Target, a thioesterase domain-containing protein from Alphaproteobacteria: MTELSVTHPVVTRVAPAELGGPGAPLAEHCSAVAIAALREAVGAGFRMTSLALDVASHPLEDADVELTARIDKRARSIVFASVEARSGMRMVFSAQGLFSAASS

Starting design, a 94-residue minibinder: SDDEDIEFEEINFDDDPKVRALAKIIFRAFEVAEENDEDPEEVFDAAFDYLESRVNSEQIEKVLERLEELLNSSDRRFLKKFRRLFRRLRRRLR

Modelled complex:
């Protein structure tokens, strides 16, 4: 297996500082993390053409945040993907991305 | 001036941000499908399946209402195919 083989959903973990902690998560930090997670899940050959991000307003706990990224649906040249970030049971951010084929 | 006029949250409290986001993403998919010359029926079906995977039936109706607003507010000709598919879907849901 190579590093390019992706099993869905893709689960990763990030430190609260990567999301702008301590304190409430920051949209600019969450967006960068969300984009990276979505791109990893979707794979090469696609570019993001839309991103919707919803960021929680509660302070981050001092614990790693679990990111779950998945392919929600594929058409021929379009991929709907999403990622949820959770600290325990609390949602930290969620994002939905639309991807299209890079050279179609 | 205290009824529901929260200036920093001029968001309608009945308005679910996830509903708006999903409607916009689906609308963008229709735009991208036209750019990629992809079959509009295939993209429409994929978008509806995606929607069903993300929200419950009550939220589906809200997303469809918002998507209808986006489709009707656009005068782009390529959306005629998607408007027709949308009307067909709405008839089936009755």
């Amino acid at each position: 297996m190579t590093e390019l083989s992706v099993t869905h959903p893709v689960v990763t973990r990030v430190a609260p500082a990567e999301l702008g902690g301590p304190g409430a998560p920051l949209a600019e930090h969450c967006s960068a993390v969300a984009i990276a997670a979505l791109r990893e899940a979707v794979g090469a050959g696609f570019r993001m053409t839309s991103l919707a991000l919803d960021v929680a307003s509660h302070p981050l706990e001092d614990a790693d945040v679990e990111l779950t990224a998945r392919i929600d649906k594929r058409a021929r040249s379009i991929v709907f993907a999403s990622v949820e970030a959770r600290s325990g049971m609390r949602m930290v951010f969620s994002a939905q991305g639309l991807f299209s084929a890079a050279s179609s | 001036s205290d009824d529901e006029d929260i200036e920093f949250e001029e968001i309608n409290f009945d308005d679910d941000p996830k509903v708006r986001a999903l409607a916009k993403i689906i609308f963008r998919a229709f735009e991208v499908a036209e750019e990629n010359d992809e079959d509009p029926e295939e993209v429409f079906d994929a978008a509806f399946d995606y929607l069903e995977s993300r929200v419950n039936s009550e939220q589906i109706e809200k997303v469809l209402e918002r998507l209808e607003e986006l489709l009707n507010s656009s005068d782009r000709r390529f959306l005629k195919k998607f408007r027709r598919l949308f009307r067909r879907l709405r008839r089936r849901l009755r």

The starting design laid two helices across a set of target strands. From its first helix, I25, A29 and V32 covered a hydrophobic patch formed by target I78, F80 and L98. Its second helix met target D72, K73 and E84, and the turn between the helices lay against the target loop bearing R76 and S77. All structures and outcomes described here were predicted by computer; none was measured. Each round tested one mutation in the incumbent, the best design up to that point.

## Round 1: E38L

Computed binding went up with E38L, which became the incumbent. In the binder's interhelical loop, E38 had hydrogen-bonded to target R76 and S77, whereas leucine kept only a contact with S77. The pose shifted, bringing binder I25 against target L98 and binder E42 against target R76. The gain may have come from this reseating more than from the leucine's own contact.

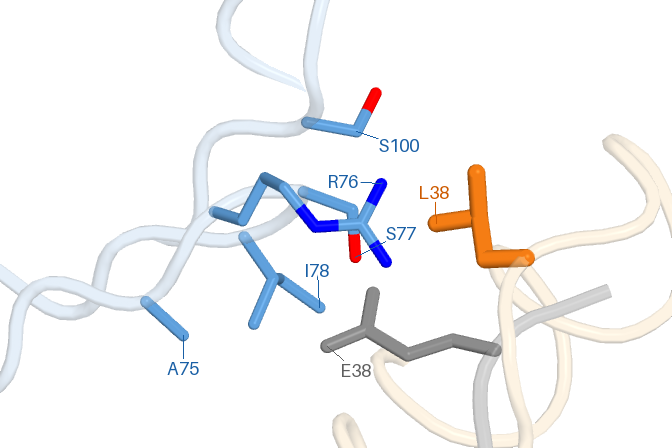
E38L beside target R76, S77 and I78, with the old side chain in gray, the new one in orange and target residues in blue. Only one of the repeated predictions is pictured each time, with dashes for its possible hydrogen bonds; the description keeps to bonds found in a majority of the models.

## Round 2: A46D

A46D was expected to hurt badly and was dropped. A46, in the binder's second helix, rested against target K73. Aspartate formed a salt bridge with that lysine and reached target A75, but binder E42 lost its hydrogen bonds to the backbone of target R76 and S77. The larger side chain probably disturbed the fit against this loop, at a cost the new charge pair could not repay.

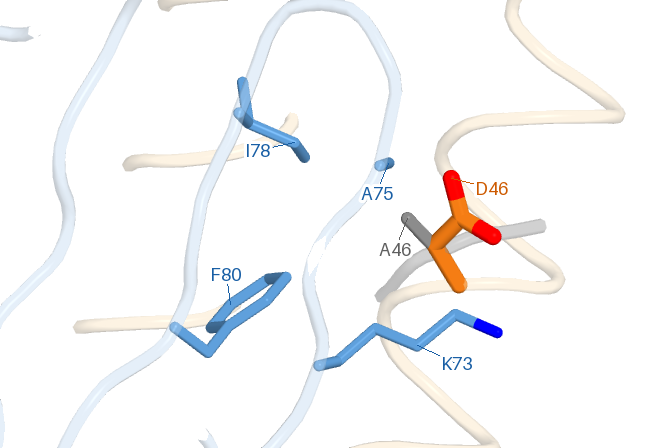
A46D with target K73, A75, I78 and F80.

## Round 3: E42R

With E42R, computed binding fell sharply, and the incumbent stood. From the second helix, E42 had formed a salt bridge with target R76 and hydrogen bonds to S77 and the loop backbone. Arginine made no lasting target contact. It plausibly failed because it could not accept those hydrogen bonds and brought a positive charge near another arginine.

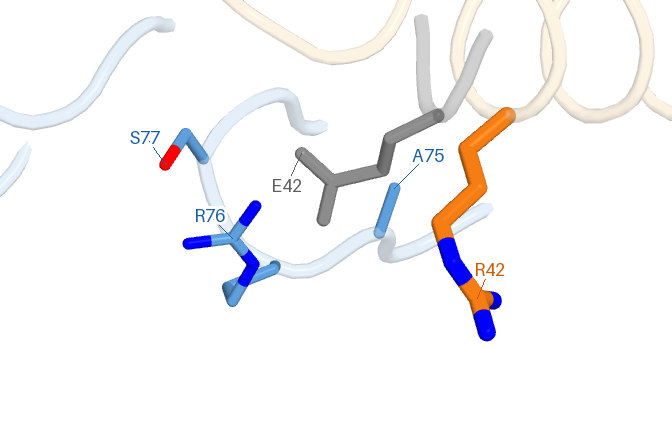
E42R at the target loop formed by A75, R76 and S77.

## Round 4: Y50W

Y50W lowered computed binding and was not kept. Y50, also in the second helix, lay against target D72, K73 and F80 and hydrogen-bonded to Q96. Tryptophan preserved the packing but not the hydrogen bond, and binder I25 lost touch with target L98. The bulkier ring may have fitted this space less well.

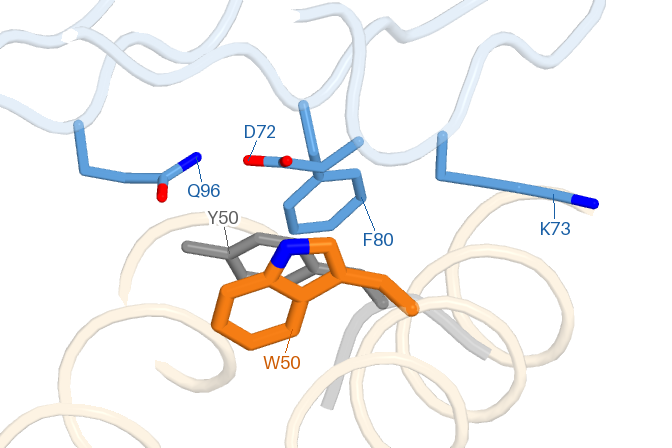
Y50W among target D72, K73, F80 and Q96.

## Round 5: L38F

L38F was expected to help, and it replaced the incumbent. Where leucine had touched only target S77, phenylalanine also reached I78 and S100. Covering more of the edge of the hydrophobic patch with a broad ring apparently outweighed the loss of a hydrogen bond from binder E42 to the target S77 backbone.

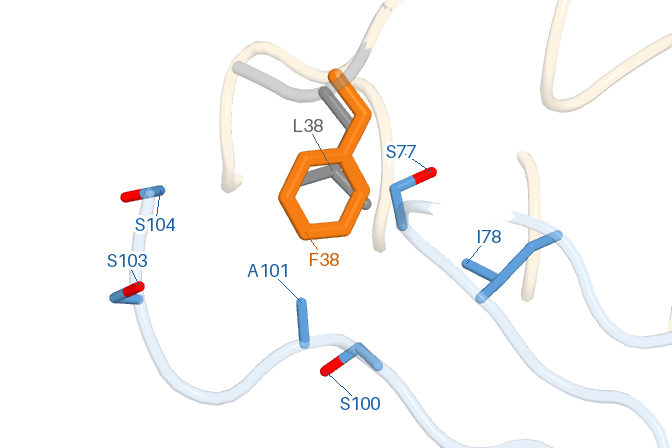
L38F near target S77, I78 and S100.

## Round 6: A46M

Computed binding dropped steeply for A46M, which was discarded. Methionine extended the contact at this position from target K73 to A75, I78 and F80, yet binder E42 came away from target A75 and R76. As with aspartate, a larger residue loosened the neighboring loop contacts, suggesting that size mattered more here than polarity.

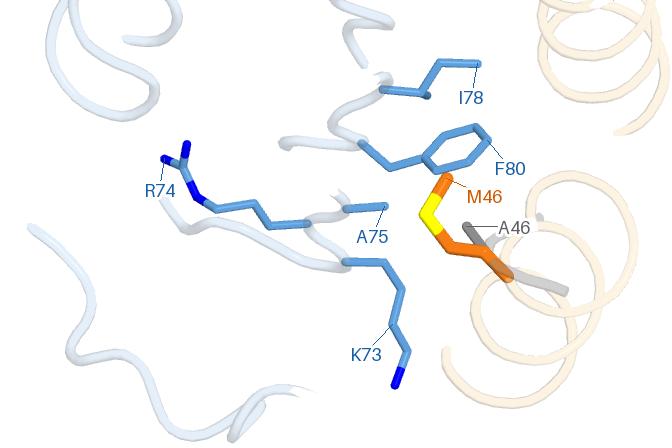
A46M facing target K73, A75, I78 and F80.

## Round 7: A46W

A46W was likewise expected to hurt severely, leaving the incumbent in place. With tryptophan replacing the alanine beside target K73, the binder could not be placed reliably, so no new contacts could be read. Three different larger residues had now fared poorly, consistent with a tight gap between the second helix and the target.

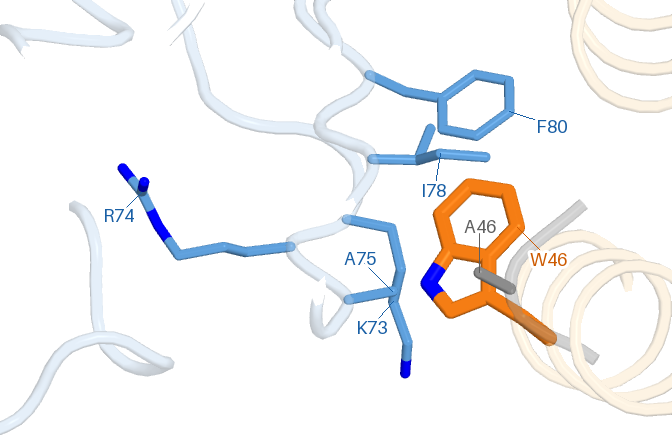
A46W alongside target K73, A75, I78 and F80.

## Round 8: Y50F

Y50F left computed binding essentially unchanged and was not adopted. In this incumbent, Y50 touched target D72 and F80 without a steady hydrogen bond, and phenylalanine made the same contacts. Together with the tryptophan result, this suggested that the size of the ring counted for more than its hydroxyl.

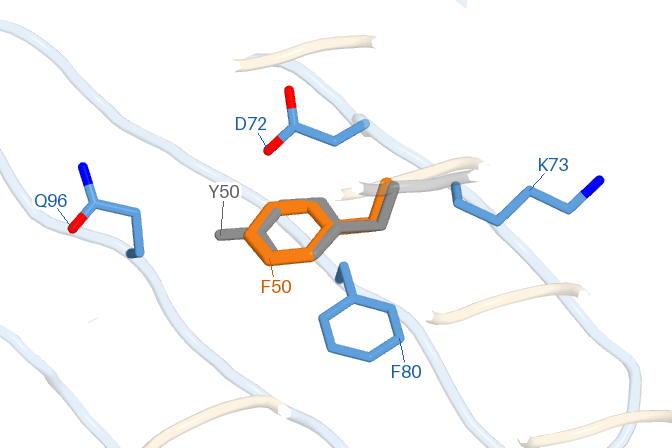
Y50F with target D72, K73, F80 and Q96.

## Round 9: E42W

Computed binding went down with E42W, and the glutamate was retained. Tryptophan lay along target A75, R76, S77 and I78 but gave up the salt bridge and hydrogen bonds, while binder A47 lost contact with target F80. That packing may explain why the penalty was smaller than for arginine, but the loop appeared to prefer an acidic partner.

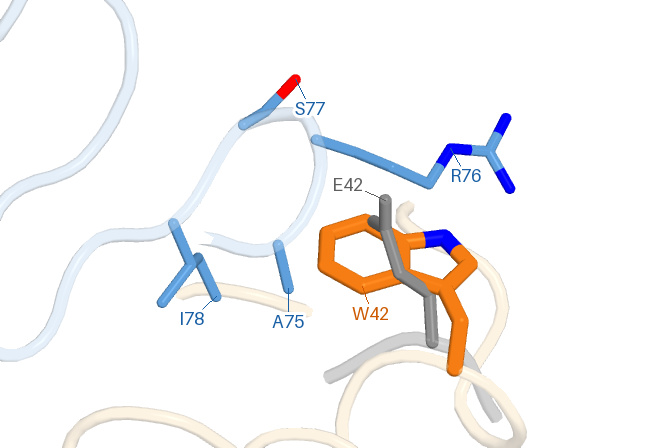
E42W against target A75, R76, S77 and I78.

## Round 10: A29F

A29F was expected to hurt greatly and was rejected. A29, in the binder's first helix, sat directly against target F80 and L98. The phenylalanine variant had no trustworthy binding pose. Although the patch was hydrophobic, a methyl group probably already filled the available space.

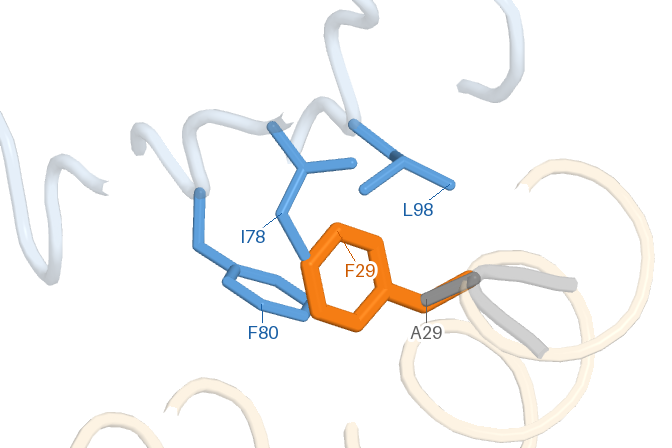
A29F near target I78, F80 and L98, with the variant laid onto the earlier design's pose.

## Round 11: E4L

E4L raised computed binding and became the incumbent. E4, near the binder's N-terminus, had made no consistent target contact. Leucine settled against target I35, M48, T49 and S50, and in the shifted pose binder D5 formed backbone hydrogen bonds with target T49 and L51. The leucine probably acted as a hydrophobic anchor that helped the adjoining segment pair with the target strand. Contacts from binder R28 to target L98 and from binder E42 to target A75 were lost.

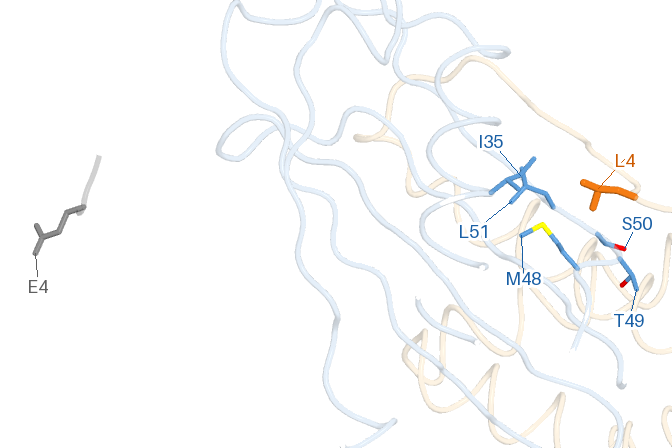
E4L beside target I35, M48, T49, S50 and L51, with the old binder laid onto the new pose.

## Round 12: P17S

Computed binding declined with P17S, so proline stayed. At this first-helix position, both residues only grazed target D54, and the local contacts did not explain the result. Farther away, binder D5 and E10 lost contact with target S50 and S57, respectively. Proline's rigidity may have helped position the N-terminal strand.

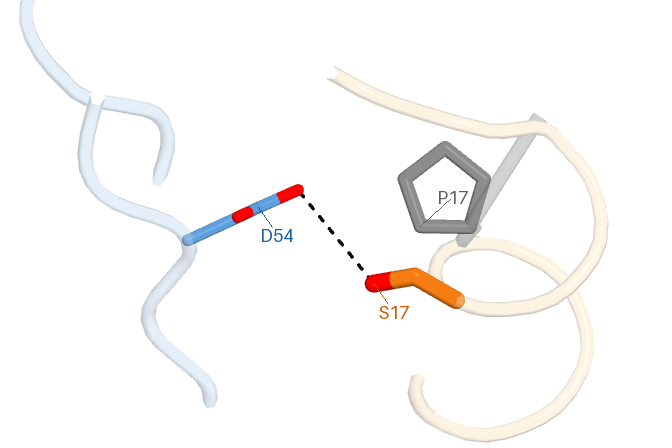
P17S near target D54, with the old binder laid onto the new pose.

## Round 13: A21S

A21S made no appreciable difference to computed binding and was not carried forward. In the first helix, A21 had lightly brushed target A52, D54 and Q96. Serine fitted against A52 and hydrogen-bonded to D54, while binder E42 lost some contact with target R76. The new bond may simply have balanced that loss and the cost of shielding a hydroxyl from water.

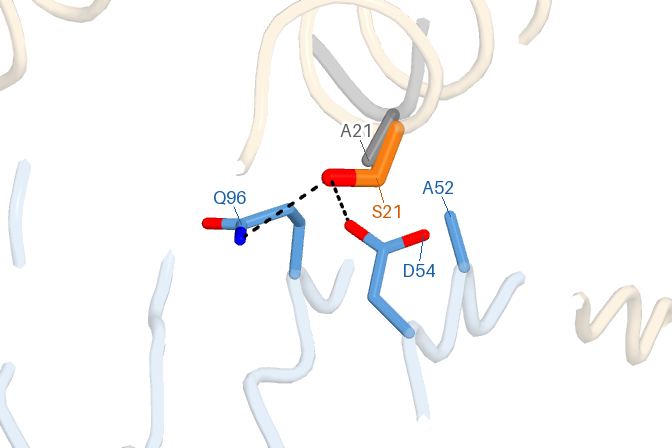
A21S with target A52, D54 and Q96.

## Round 14: D5G

D5G brought a large fall in computed binding and was set aside. D5, in the binder's strand, had touched target S50 and paired through its backbone with T49 and L51. Glycine kept none of these contacts, the pose moved, and binder L4 left target M48, T49 and S50. Glycine can make the same backbone bonds, so its flexibility and poor strand propensity were the likelier cause.

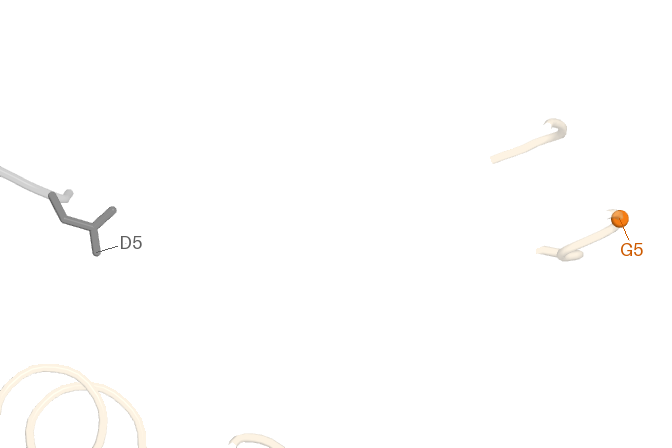
D5G with the old binder laid onto the new pose and no target residue close enough to be drawn.

## Round 15: F13I

F13I was expected to hurt substantially, and the incumbent held. From the loop after the binder's strand, F13 had nestled among target D54, V55, A56, M91, F93 and S94. The shorter, branched isoleucine made no stable contact, and binder L4 also lost its hold on target M48, T49 and S50. The aromatic ring therefore seemed to secure the whole N-terminal segment.

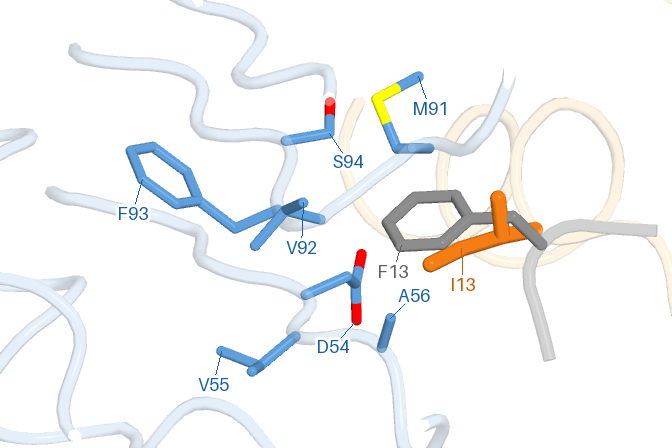
F13I by target D54, V55, A56, M91, F93 and S94.

## Round 16: S53V

Computed binding stayed about level with S53V, which was not taken up. S53, in the second helix, had only skimmed target D72, and valine made fuller contact with it. A nonpolar side chain presumably gained little from leaning on a carboxylate at the margin of the interface.

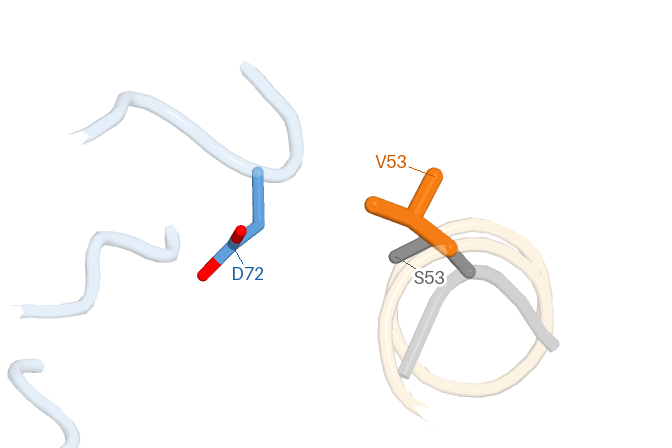
S53V next to target D72.

## Round 17: N36K

N36K was expected to hurt and was not retained. N36, at the end of the first helix, had no steady target partner, and lysine came only marginally into contact with target S100. The losses were distant: binder D5 left target S50, binder I11 lost its backbone bond to target S57, and binder R20 lost its bond to the target L53 backbone. Nothing at the mutated position explained them.

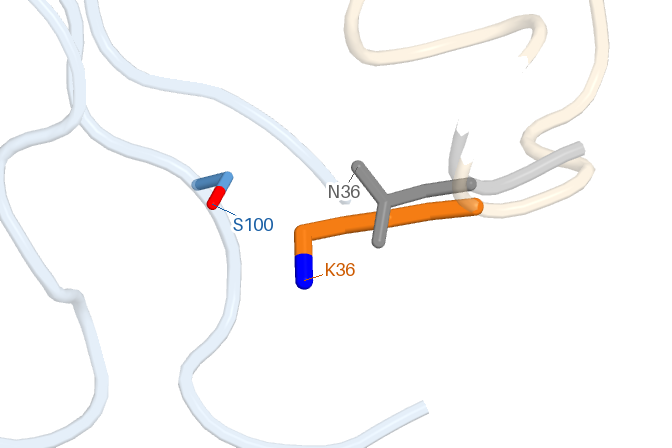
N36K near target S100.

## The final design and the target's preferences

The best design was the incumbent from round 11: SDDLDIEFEEINFDDDPKVRALAKIIFRAFEVAEENDFDPEEVFDAAFDYLESRVNSEQIEKVLERLEELLNSSDRRFLKKFRRLFRRLRRRLR

It differed from the start by E4L+E38F, the latter reached by way of leucine. Its computed binding was far better than that of the starting design, and its interface was predicted with confidence.

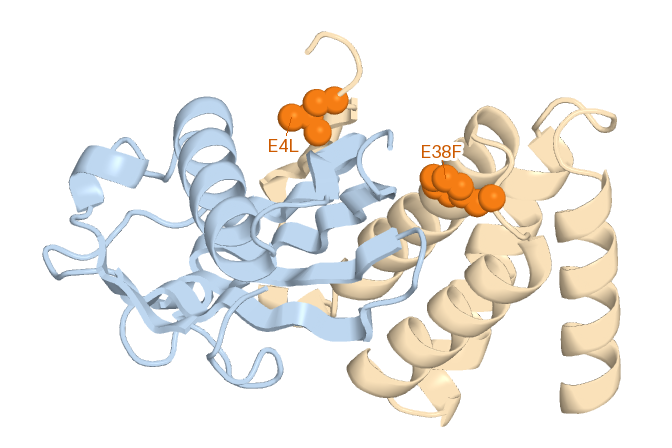
The final complex, with the target in pale blue, the binder in pale orange and the side chains that differ from the start as orange spheres.

The predictions favored a binder that combined strand pairing with close helical packing. Binder D5, E7, E9 and I11 paired through their backbones with the target stretch from T49 to S57. That strand was flanked by two hydrophobic anchors: leucine at binder position 4, against target I35 and M48, and phenylalanine at position 13, against target V55, M91 and F93. Glycine at position 5, isoleucine at 13 and serine in place of P17 were all disfavored.

Over target I78, F80 and L98, the predictions favored a close nonpolar fit, supplied by binder I25, A29, V32, V43 and A47, with phenylalanine at position 38 covering the edge. Binder positions 29 and 46 did best as alanine, and position 50 accepted tyrosine or phenylalanine but suffered with tryptophan. The target's R76–S77 loop preferred glutamate at binder position 42. Binder R20, D49 and R54 formed further salt bridges, with target D54, K73 and D72/E84 respectively, although their importance was not tested. The main things to avoid were crowding the alanine positions, loosening the strand and trading the polar bonds of E42 for extra contact.